Q: The target is a bacterial Nudix hydrolase domain-containing protein: MRCLFTMDTKDYPKDGKRIVRPSTRSIIIKENRLALVYSQKYHYYKFPGGGIEAQEDPKSALIRETLEETGLAVIPTSIREYGYVHRIQKGEPEGIFIQDNYYYFCETRQGVGGTHLDDYEEAEGFTLAFVTSEEALQENQLKDHASADPLMIQRESRVMNLLVAEGYLDKKR

The starting antibody Fv, numbered sequentially along each chain, is: VH: EVQLVESGGGLIQPGGSLRLSCAASGLTVSRQLMSWVRQAPGKGLEWVSVITPRGIIYYADSVKGRFTISRDNSKNTLYLQMNSLRAEDTAVYYCARTLLGYLSWGQGTLVTVSS VL: DIQMTQSPSSLSASVGDRVTITCQASQDIGLFLNWYQQKPGKAPKLLIYDADILHTGVPSRFSGSGSGTDFTFTISSLQPEDIATYYCQQNYSNDWTFGQGTRLEIK

The two are predicted to dock like this:
Amino acid sequence: MRCLFTMDTKDYPKDGKRIVRPSTRSIIIKENRLALVYSQKYHYYKFPGGGIEAQEDPKSALIRETLEETGLAVIPTSIREYGYVHRIQKGEPEGIFIQDNYYYFCETRQGVGGTHLDDYEEAEGFTLAFVTSEEALQENQLKDHASADPLMIQRESRVMNLLVAEGYLDKKR
Amino acid sequence: EVQLVESGGGLIQPGGSLRLSCAASGLTVSRQLMSWVRQAPGKGLEWVSVITPRGIIYYADSVKGRFTISRDNSKNTLYLQMNSLRAEDTAVYYCARTLLGYLSWGQGTLVTVSS
Amino acid sequence: DIQMTQSPSSLSASVGDRVTITCQASQDIGLFLNWYQQKPGKAPKLLIYDADILHTGVPSRFSGSGSGTDFTFTISSLQPEDIATYYCQQNYSNDWTFGQGTRLEIK
Repeated sequence: MRCLFTMDTKDYPKDGKRIVRPSTRSIIIKENRLALVYSQKYHYYKFPGGGIEAQEDPKSALIRETLEETGLAVIPTSIREYGYVHRIQKGEPEGIFIQDNYYYFCETRQGVGGTHLDDYEEAEGFTLAFVTSEEALQENQLKDHASADPLMIQRESRVMNLLVAEGYLDKKR
Repeated sequence: EVQLVESGGGLIQPGGSLRLSCAASGLTVSRQLMSWVRQAPGKGLEWVSVITPRGIIYYADSVKGRFTISRDNSKNTLYLQMNSLRAEDTAVYYCARTLLGYLSWGQGTLVTVSS
Repeated sequence: DIQMTQSPSSLSASVGDRVTITCQASQDIGLFLNWYQQKPGKAPKLLIYDADILHTGVPSRFSGSGSGTDFTFTISSLQPEDIATYYCQQNYSNDWTFGQGTRLEIK
């Protein structure tokens, strides 16, 4: 899978303990709109997805996280690799945090099922939205996201812009 | 193609008022993060004000209380109402659209505040 | 209010030279930094956004690097048409502030 870009803050000791958290993200395009998760509390859009669990393969994580966050059922045979983003920064409370986010194109079955949000997702008011790339990018660039992770929002926005630049989405001017 | 055309600049005495306009084409002003940025003659760029798609407004401290940013969605136009003008407000005023955290600029309109 | 400090304030270089301009933020701004070029009598033009991403149509001799508080803008081989004033700008906060500018001239 190709590296889309790297986000390296260089704010950590090079010999620090490494904490690695791989994650998957679903790219679902319907009629030139992205299926995204919107945070009602913090006003940002992100691709559906989340952490790959220790004994979980990436496709299973993609299907599970997309269903839990959005109610969309991914068609497993439709999953295609797009690329990954390498993120490396200062860990909390210390050390080096490394997160690779793997992005996959996928298709979904008709209809929207129920969600299964964890406590923080429910508190943020995560909801499914189908929006143009411009709508998502305009929302994400606003700096009213409170305590939401600004590098995560920047990452998601750069991936959306790459999809447009590579012709997967049409801005319609 | 996106175009931003500023107008309404001119010569005004200190304490006076002036309203700048920015006519937009190729974008919908109400759906954009829209800004005013100014540049005094021979000086650097200074951000003045921004209005978000949701209508949230921010001002630079140097203009707060004197300047008002607004928009008219039916005319697809951004405005800057400048009251209590001072000599240090003399500048070219640019209208700008922000996307991906960077500015796309108009050509500017000159405001000169001089007695 | 985030202060942006550029160095140098002005610079003379010969065609073909490598040119480097620095920008320092008063606080950690992550990767939220842009670089603009402004020629006399013209509006500023975006060159680089998010610290190191080259804007569409910008020649590859332009580059950016850095994170946190220290950022660098580089022209790998100066061309005559690169005579301009260069500005950094933070977009970490909603009150986007600019550096004071660096005027670049040909020797």

A: All structures and outcomes here are predictions, untested by experiment.

Q: What would you expect VH Q32L and L100Y to do to binding?

A: Probably weaken it, so the starting design remains the current lead. VH Gln32 hydrogen-bonds to target Glu134 and Gln138, while VH Leu100 rests against Leu137, Ser157 and Asn161. The edited antibody cannot be placed reliably, and either edit could be responsible.

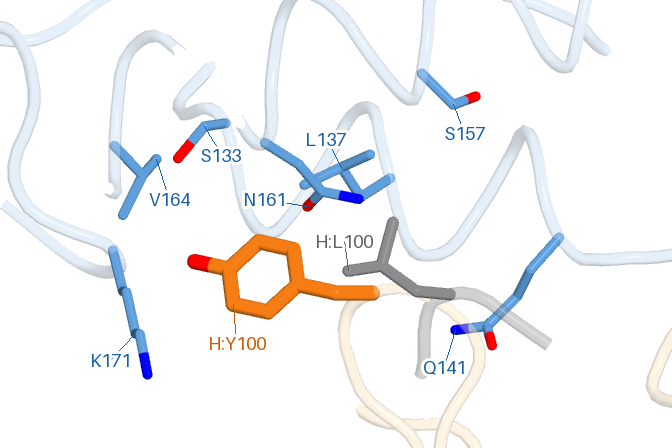
VH L100Y near target Leu137, Ser157 and Asn161, with the old side chain gray, the new one orange and target residues blue. Throughout, dashed lines are the polar contacts of just the one model drawn; some don't hold up in repeat predictions, and the text doesn't count them.

Q: How should VH Q32N and T98S compare with the current lead?

A: Binding likely improves, and both edits carry forward. The shorter VH Asn32 keeps the hydrogen bonds to target Glu134 and Gln138 and also nestles against Gln138. VH Ser98 retains threonine's backbone bonds to target Gln138 and Gln141 and adds a hydrogen bond to Gln141. Smaller polar side chains may fit this helix more comfortably.

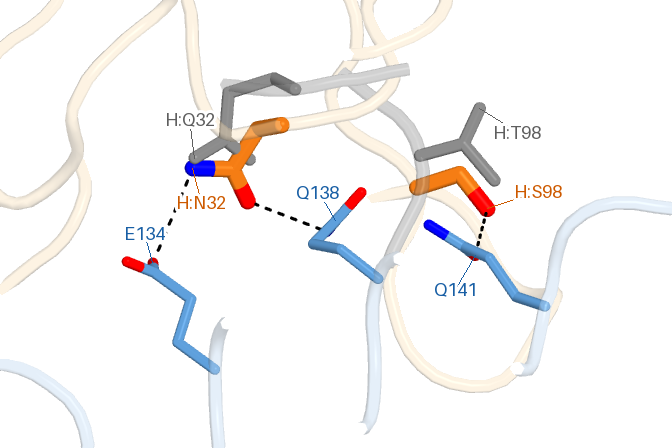
VH Q32N and T98S with target Glu134, Gln138 and Gln141.

Q: Explain what VL S93T and N94G do to binding.

A: They are predicted to impair it severely and are dropped. VL Ser93 only grazes target Lys143, but VL Asn94 lies against it and hydrogen-bonds to its backbone. Glycine removes that side chain and may loosen the loop, though no dependable pose supports this explanation.

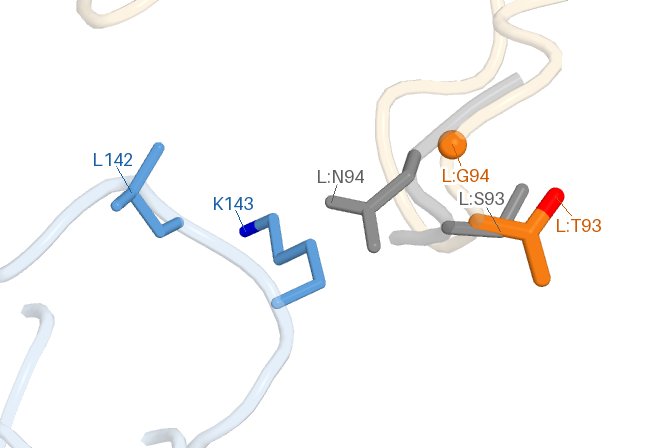
VL S93T and N94G, overlaid on the earlier pose, beside target Leu142 and Lys143.

Q: In which direction do VH R31K and R54L push binding?

A: Sharply downward in the prediction, so the current lead stays. VH Arg31 makes little contact here, whereas VH Arg54 forms salt bridges with target Glu139 and Asp144. Leucine cannot pair with those acids, a plausible cause, but the new arrangement is uncertain.

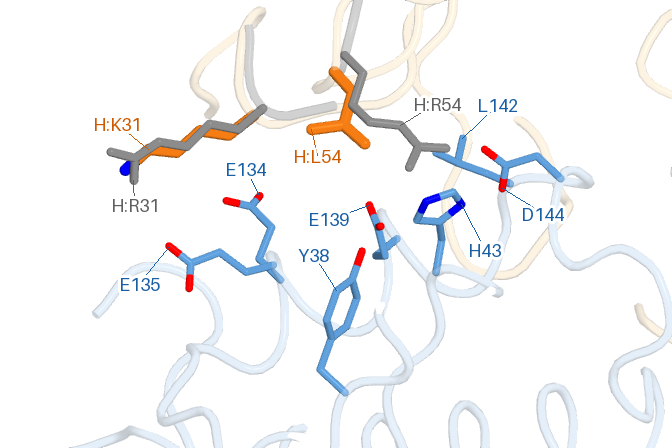
VH R31K and R54L, overlaid on the earlier pose, near target Glu135, Glu139 and Asp144.

Q: What would you expect from VH L99Y with VL N94Q?

A: Probably much weaker binding, so neither is kept. VH Leu99 contacts target Leu137, Gln138 and Lys171, and VL Asn94 bonds to the Lys143 backbone. Both replacements are larger, and no reliable pose emerges. Glutamine's extra length may spoil that bond.

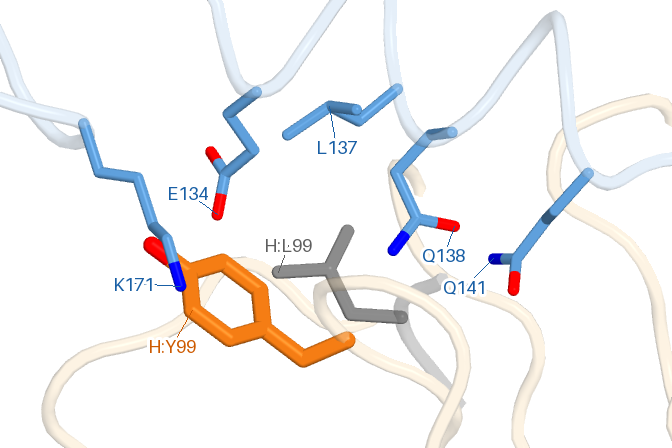
VH L99Y, overlaid on the earlier pose, near target Leu137, Gln138 and Lys171.

Q: What is the expected outcome of VH L100V with VL L31Q?

A: Binding is likely far poorer than in the current lead, which stands. Valine shortens VH Leu100's reach toward target Leu137, Ser157 and Asn161. Glutamine puts a polar group where VL Leu31 meets target Met7 and Leu151. Lost hydrophobic packing is plausible, although the variant's placement is unresolved.

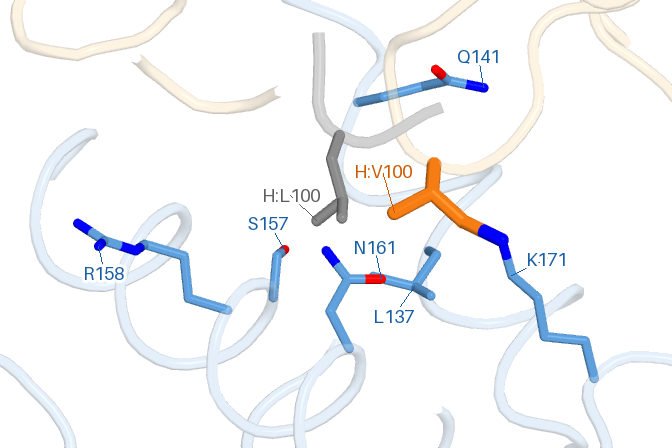
VH L100V near target Leu137, Ser157 and Asn161.

Q: What do VH N32R and VL I53Y do to binding?

A: They greatly impair predicted binding and are discarded. VH Asn32 bonds to target Glu134 and Gln138, and VL Ile53 leans on Arg158. Both edits add bulk, but without a trustworthy pose the contacts cannot show which matters.

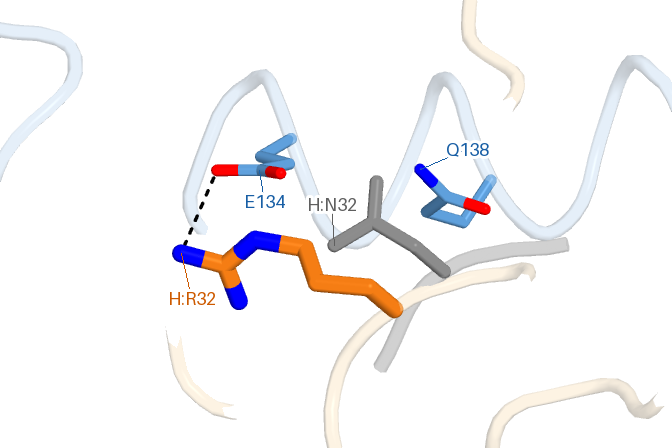
VH N32R with target Glu134 and Gln138.

Q: Which way do VH T52S and L103Q move binding?

A: Strongly upward in the prediction, making this design the current lead. The contacts do not readily explain it. VH Ser52 only brushes target Leu142, where threonine sat snugly, and VH position 103 has no steady target contact before or after.

Elsewhere, VH Asn32 loses its contacts with target Glu134 and Gln138. VH Arg31 gains a backbone bond to Gln138, VH Leu33 settles against that residue, and VH Arg54 against Glu139. The loops may be reseating.

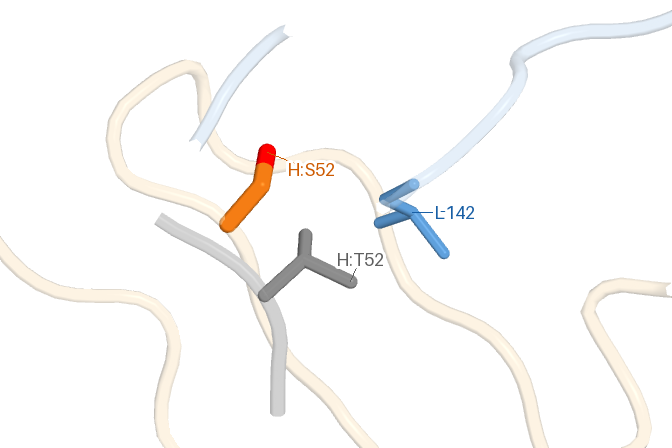
VH T52S beside target Leu142.

Q: What should VH L33R and VL D50H do to binding strength?

A: Probably weaken it greatly, so both are set aside. VH Leu33 fits against target Gln138, Gln141 and Leu142, and VL Asp50 hydrogen-bonds to Gln154. A long, charged arginine may crowd the first site and histidine may disturb the second, but their positions cannot be established.

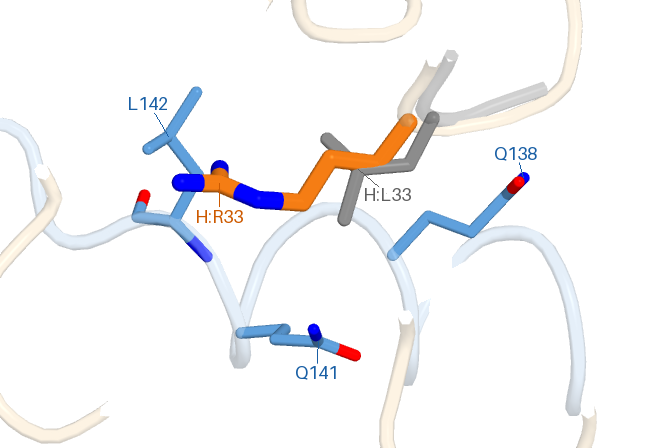
VH L33R, overlaid on the earlier pose, with target Gln138, Gln141 and Leu142.

Q: How are VL G30L and I53V expected to fare against the current lead?

A: Binding likely improves, and both are adopted. VL Gly30 has no steady target contact, whereas leucine reaches Pro150 and Leu151. VL Val53 preserves isoleucine's contact with target Arg158. The added hydrophobic packing could explain the gain, though neither edit is assessed alone.

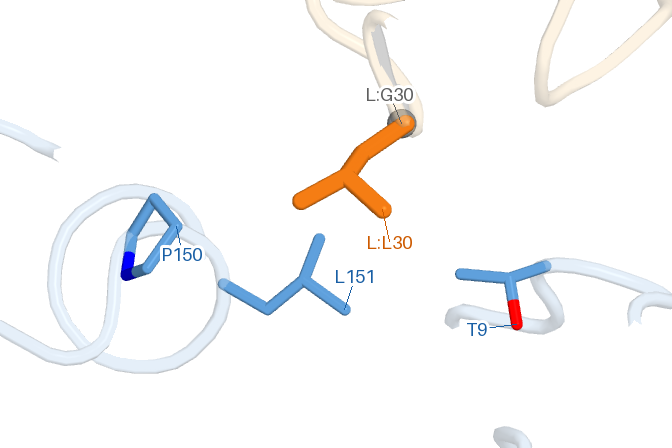
VL G30L near target Thr9, Pro150 and Leu151.

Q: Explain the effect of VH L33I with VL D50L.

A: They heavily impair computed binding and are not retained. VH Ile33 keeps its contacts with target Gln138 and Gln141 but loses Leu142, suggesting that branching matters. VL Leu50 still touches target Gln154 but cannot make aspartate's hydrogen bond. VL Leu31 also loses its backbone bond to Gln154 and VL Leu30 leaves Pro150, although VL Phe32 gains contact with Leu151.

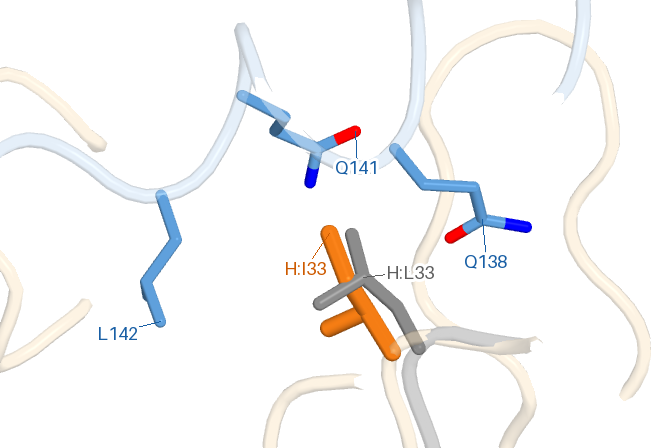
VH L33I with target Gln138, Gln141 and Leu142.

Q: In which direction do VL L31I and D52Y push binding?

A: Steeply downward, as modelled, so the current lead holds. VL Ile31 keeps leucine's contact with target Leu151 but loses Met7 and the backbone bond to Gln154. VL Tyr52 merely skims target Arg158, where aspartate forms a salt bridge. Both shape and charge may contribute.

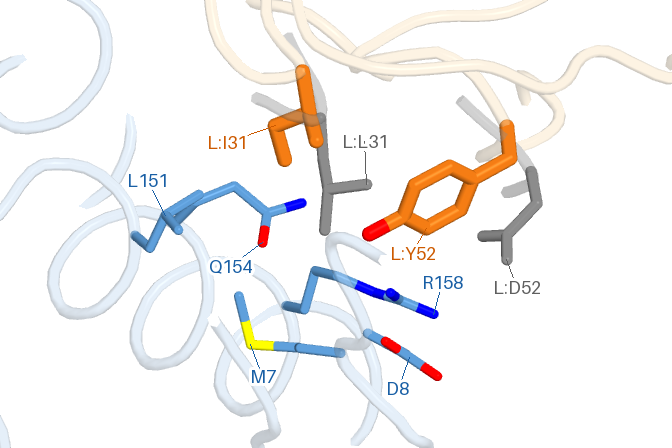
VL L31I and D52Y with target Met7, Leu151, Gln154 and Arg158.

Q: What would you expect VH L99Y and VL F32Y to do?

A: Probably weaken binding considerably, so neither carries forward. VH Tyr99 touches target Leu137 and Gln138, as leucine does. VL Tyr32 keeps target Pro150 and Gln154, adds Lys143 and His145, and hydrogen-bonds to the Pro150 backbone. VL Tyr92 also reaches His145. These richer contacts leave the decline unexplained.

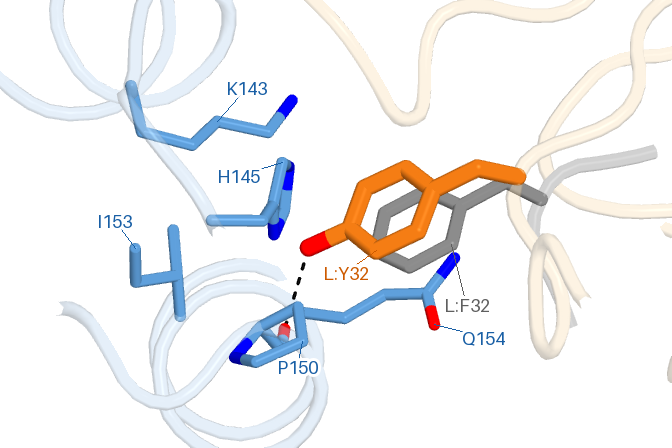
VL F32Y with target Lys143, His145, Pro150 and Gln154.

Q: What is the expected outcome of VL V53Y and W96Q?

A: Binding is likely comparable to the current lead, which stays. VL Tyr53 keeps the contact with target Arg158 and adds Leu162, while VL Gln96 gives up tryptophan's contact with Leu142. A gain and a loss may cancel, or both may matter little.

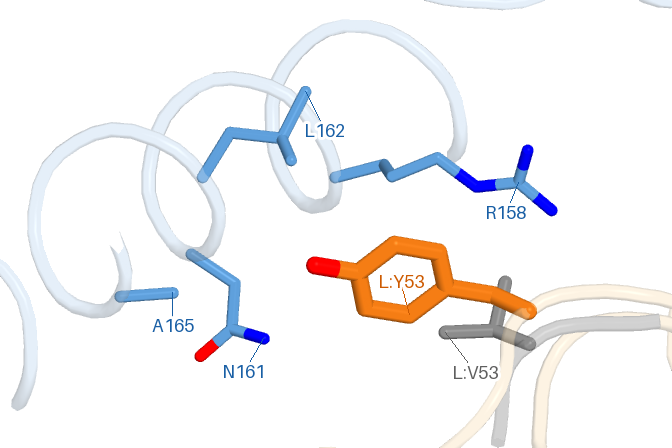
VL V53Y near target Arg158 and Leu162.

Q: What do VL L30H and L31D do to binding?

A: They are predicted to impair it greatly and are left out. The two VL leucines cover target Met7, Pro150 and Leu151. In their place, histidine scarcely reaches Pro150 and aspartate only hydrogen-bonds to Gln154, suggesting that this patch needs hydrophobic partners. VL Asp50 also loses target Gln154, and VH Arg54 its salt bridge to Glu139, despite some new VH contacts.

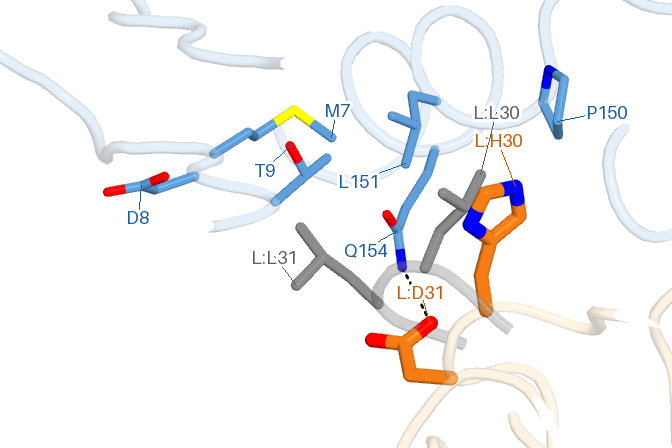
VL L30H and L31D near target Met7, Pro150, Leu151 and Gln154.

Q: Which design comes out best overall?

A: The one carrying VH Q32N, T52S, T98S and L103Q with VL G30L and I53V. It is predicted to bind far better than the start, with a confidently modelled interface. Its sequence is: VH: EVQLVESGGGLIQPGGSLRLSCAASGLTVSRNLMSWVRQAPGKGLEWVSVISPRGIIYYADSVKGRFTISRDNSKNTLYLQMNSLRAEDTAVYYCARSLLGYQSWGQGTLVTVSS VL: DIQMTQSPSSLSASVGDRVTITCQASQDILLFLNWYQQKPGKAPKLLIYDADVLHTGVPSRFSGSGSGTDFTFTISSLQPEDIATYYCQQNYSNDWTFGQGTRLEIK

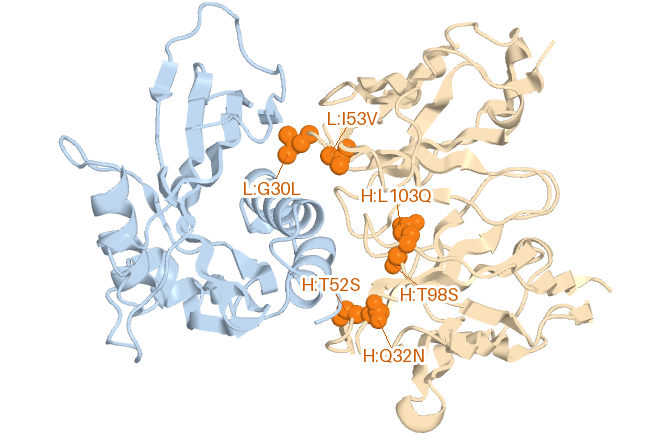
The whole final complex, with the target pale blue, the binder pale orange and side chains that differ from the start as orange spheres.

Q: What does this target want from a binder?

A: The predictions favor hydrophobic packing flanked by matching charges. VH Leu33, Leu99 and Leu100 cover the target helix from Leu137 to Leu142, with VH backbone bonds to Gln138 and Gln141. VH Arg31, Arg54 and Arg97 pair with target Glu135, Glu139 and Glu134, respectively. The favored edit pairs also put small polar residues at VH 32, 52 and 98, and glutamine at VH 103.

On VL, they favor Leu30, Leu31 and Phe32 over target Met7, Pro150 and Leu151, with aspartates at 50 and 52 facing target Gln154 and Arg158. VL position 53 appears tolerant.

They disfavor designs that put polar residues on the hydrophobic patches, remove the charged partners, replace VL Asn94, or swap even isoleucine for VH Leu33 or VL Leu31. Because the edits come in pairs, each single-position preference remains an inference.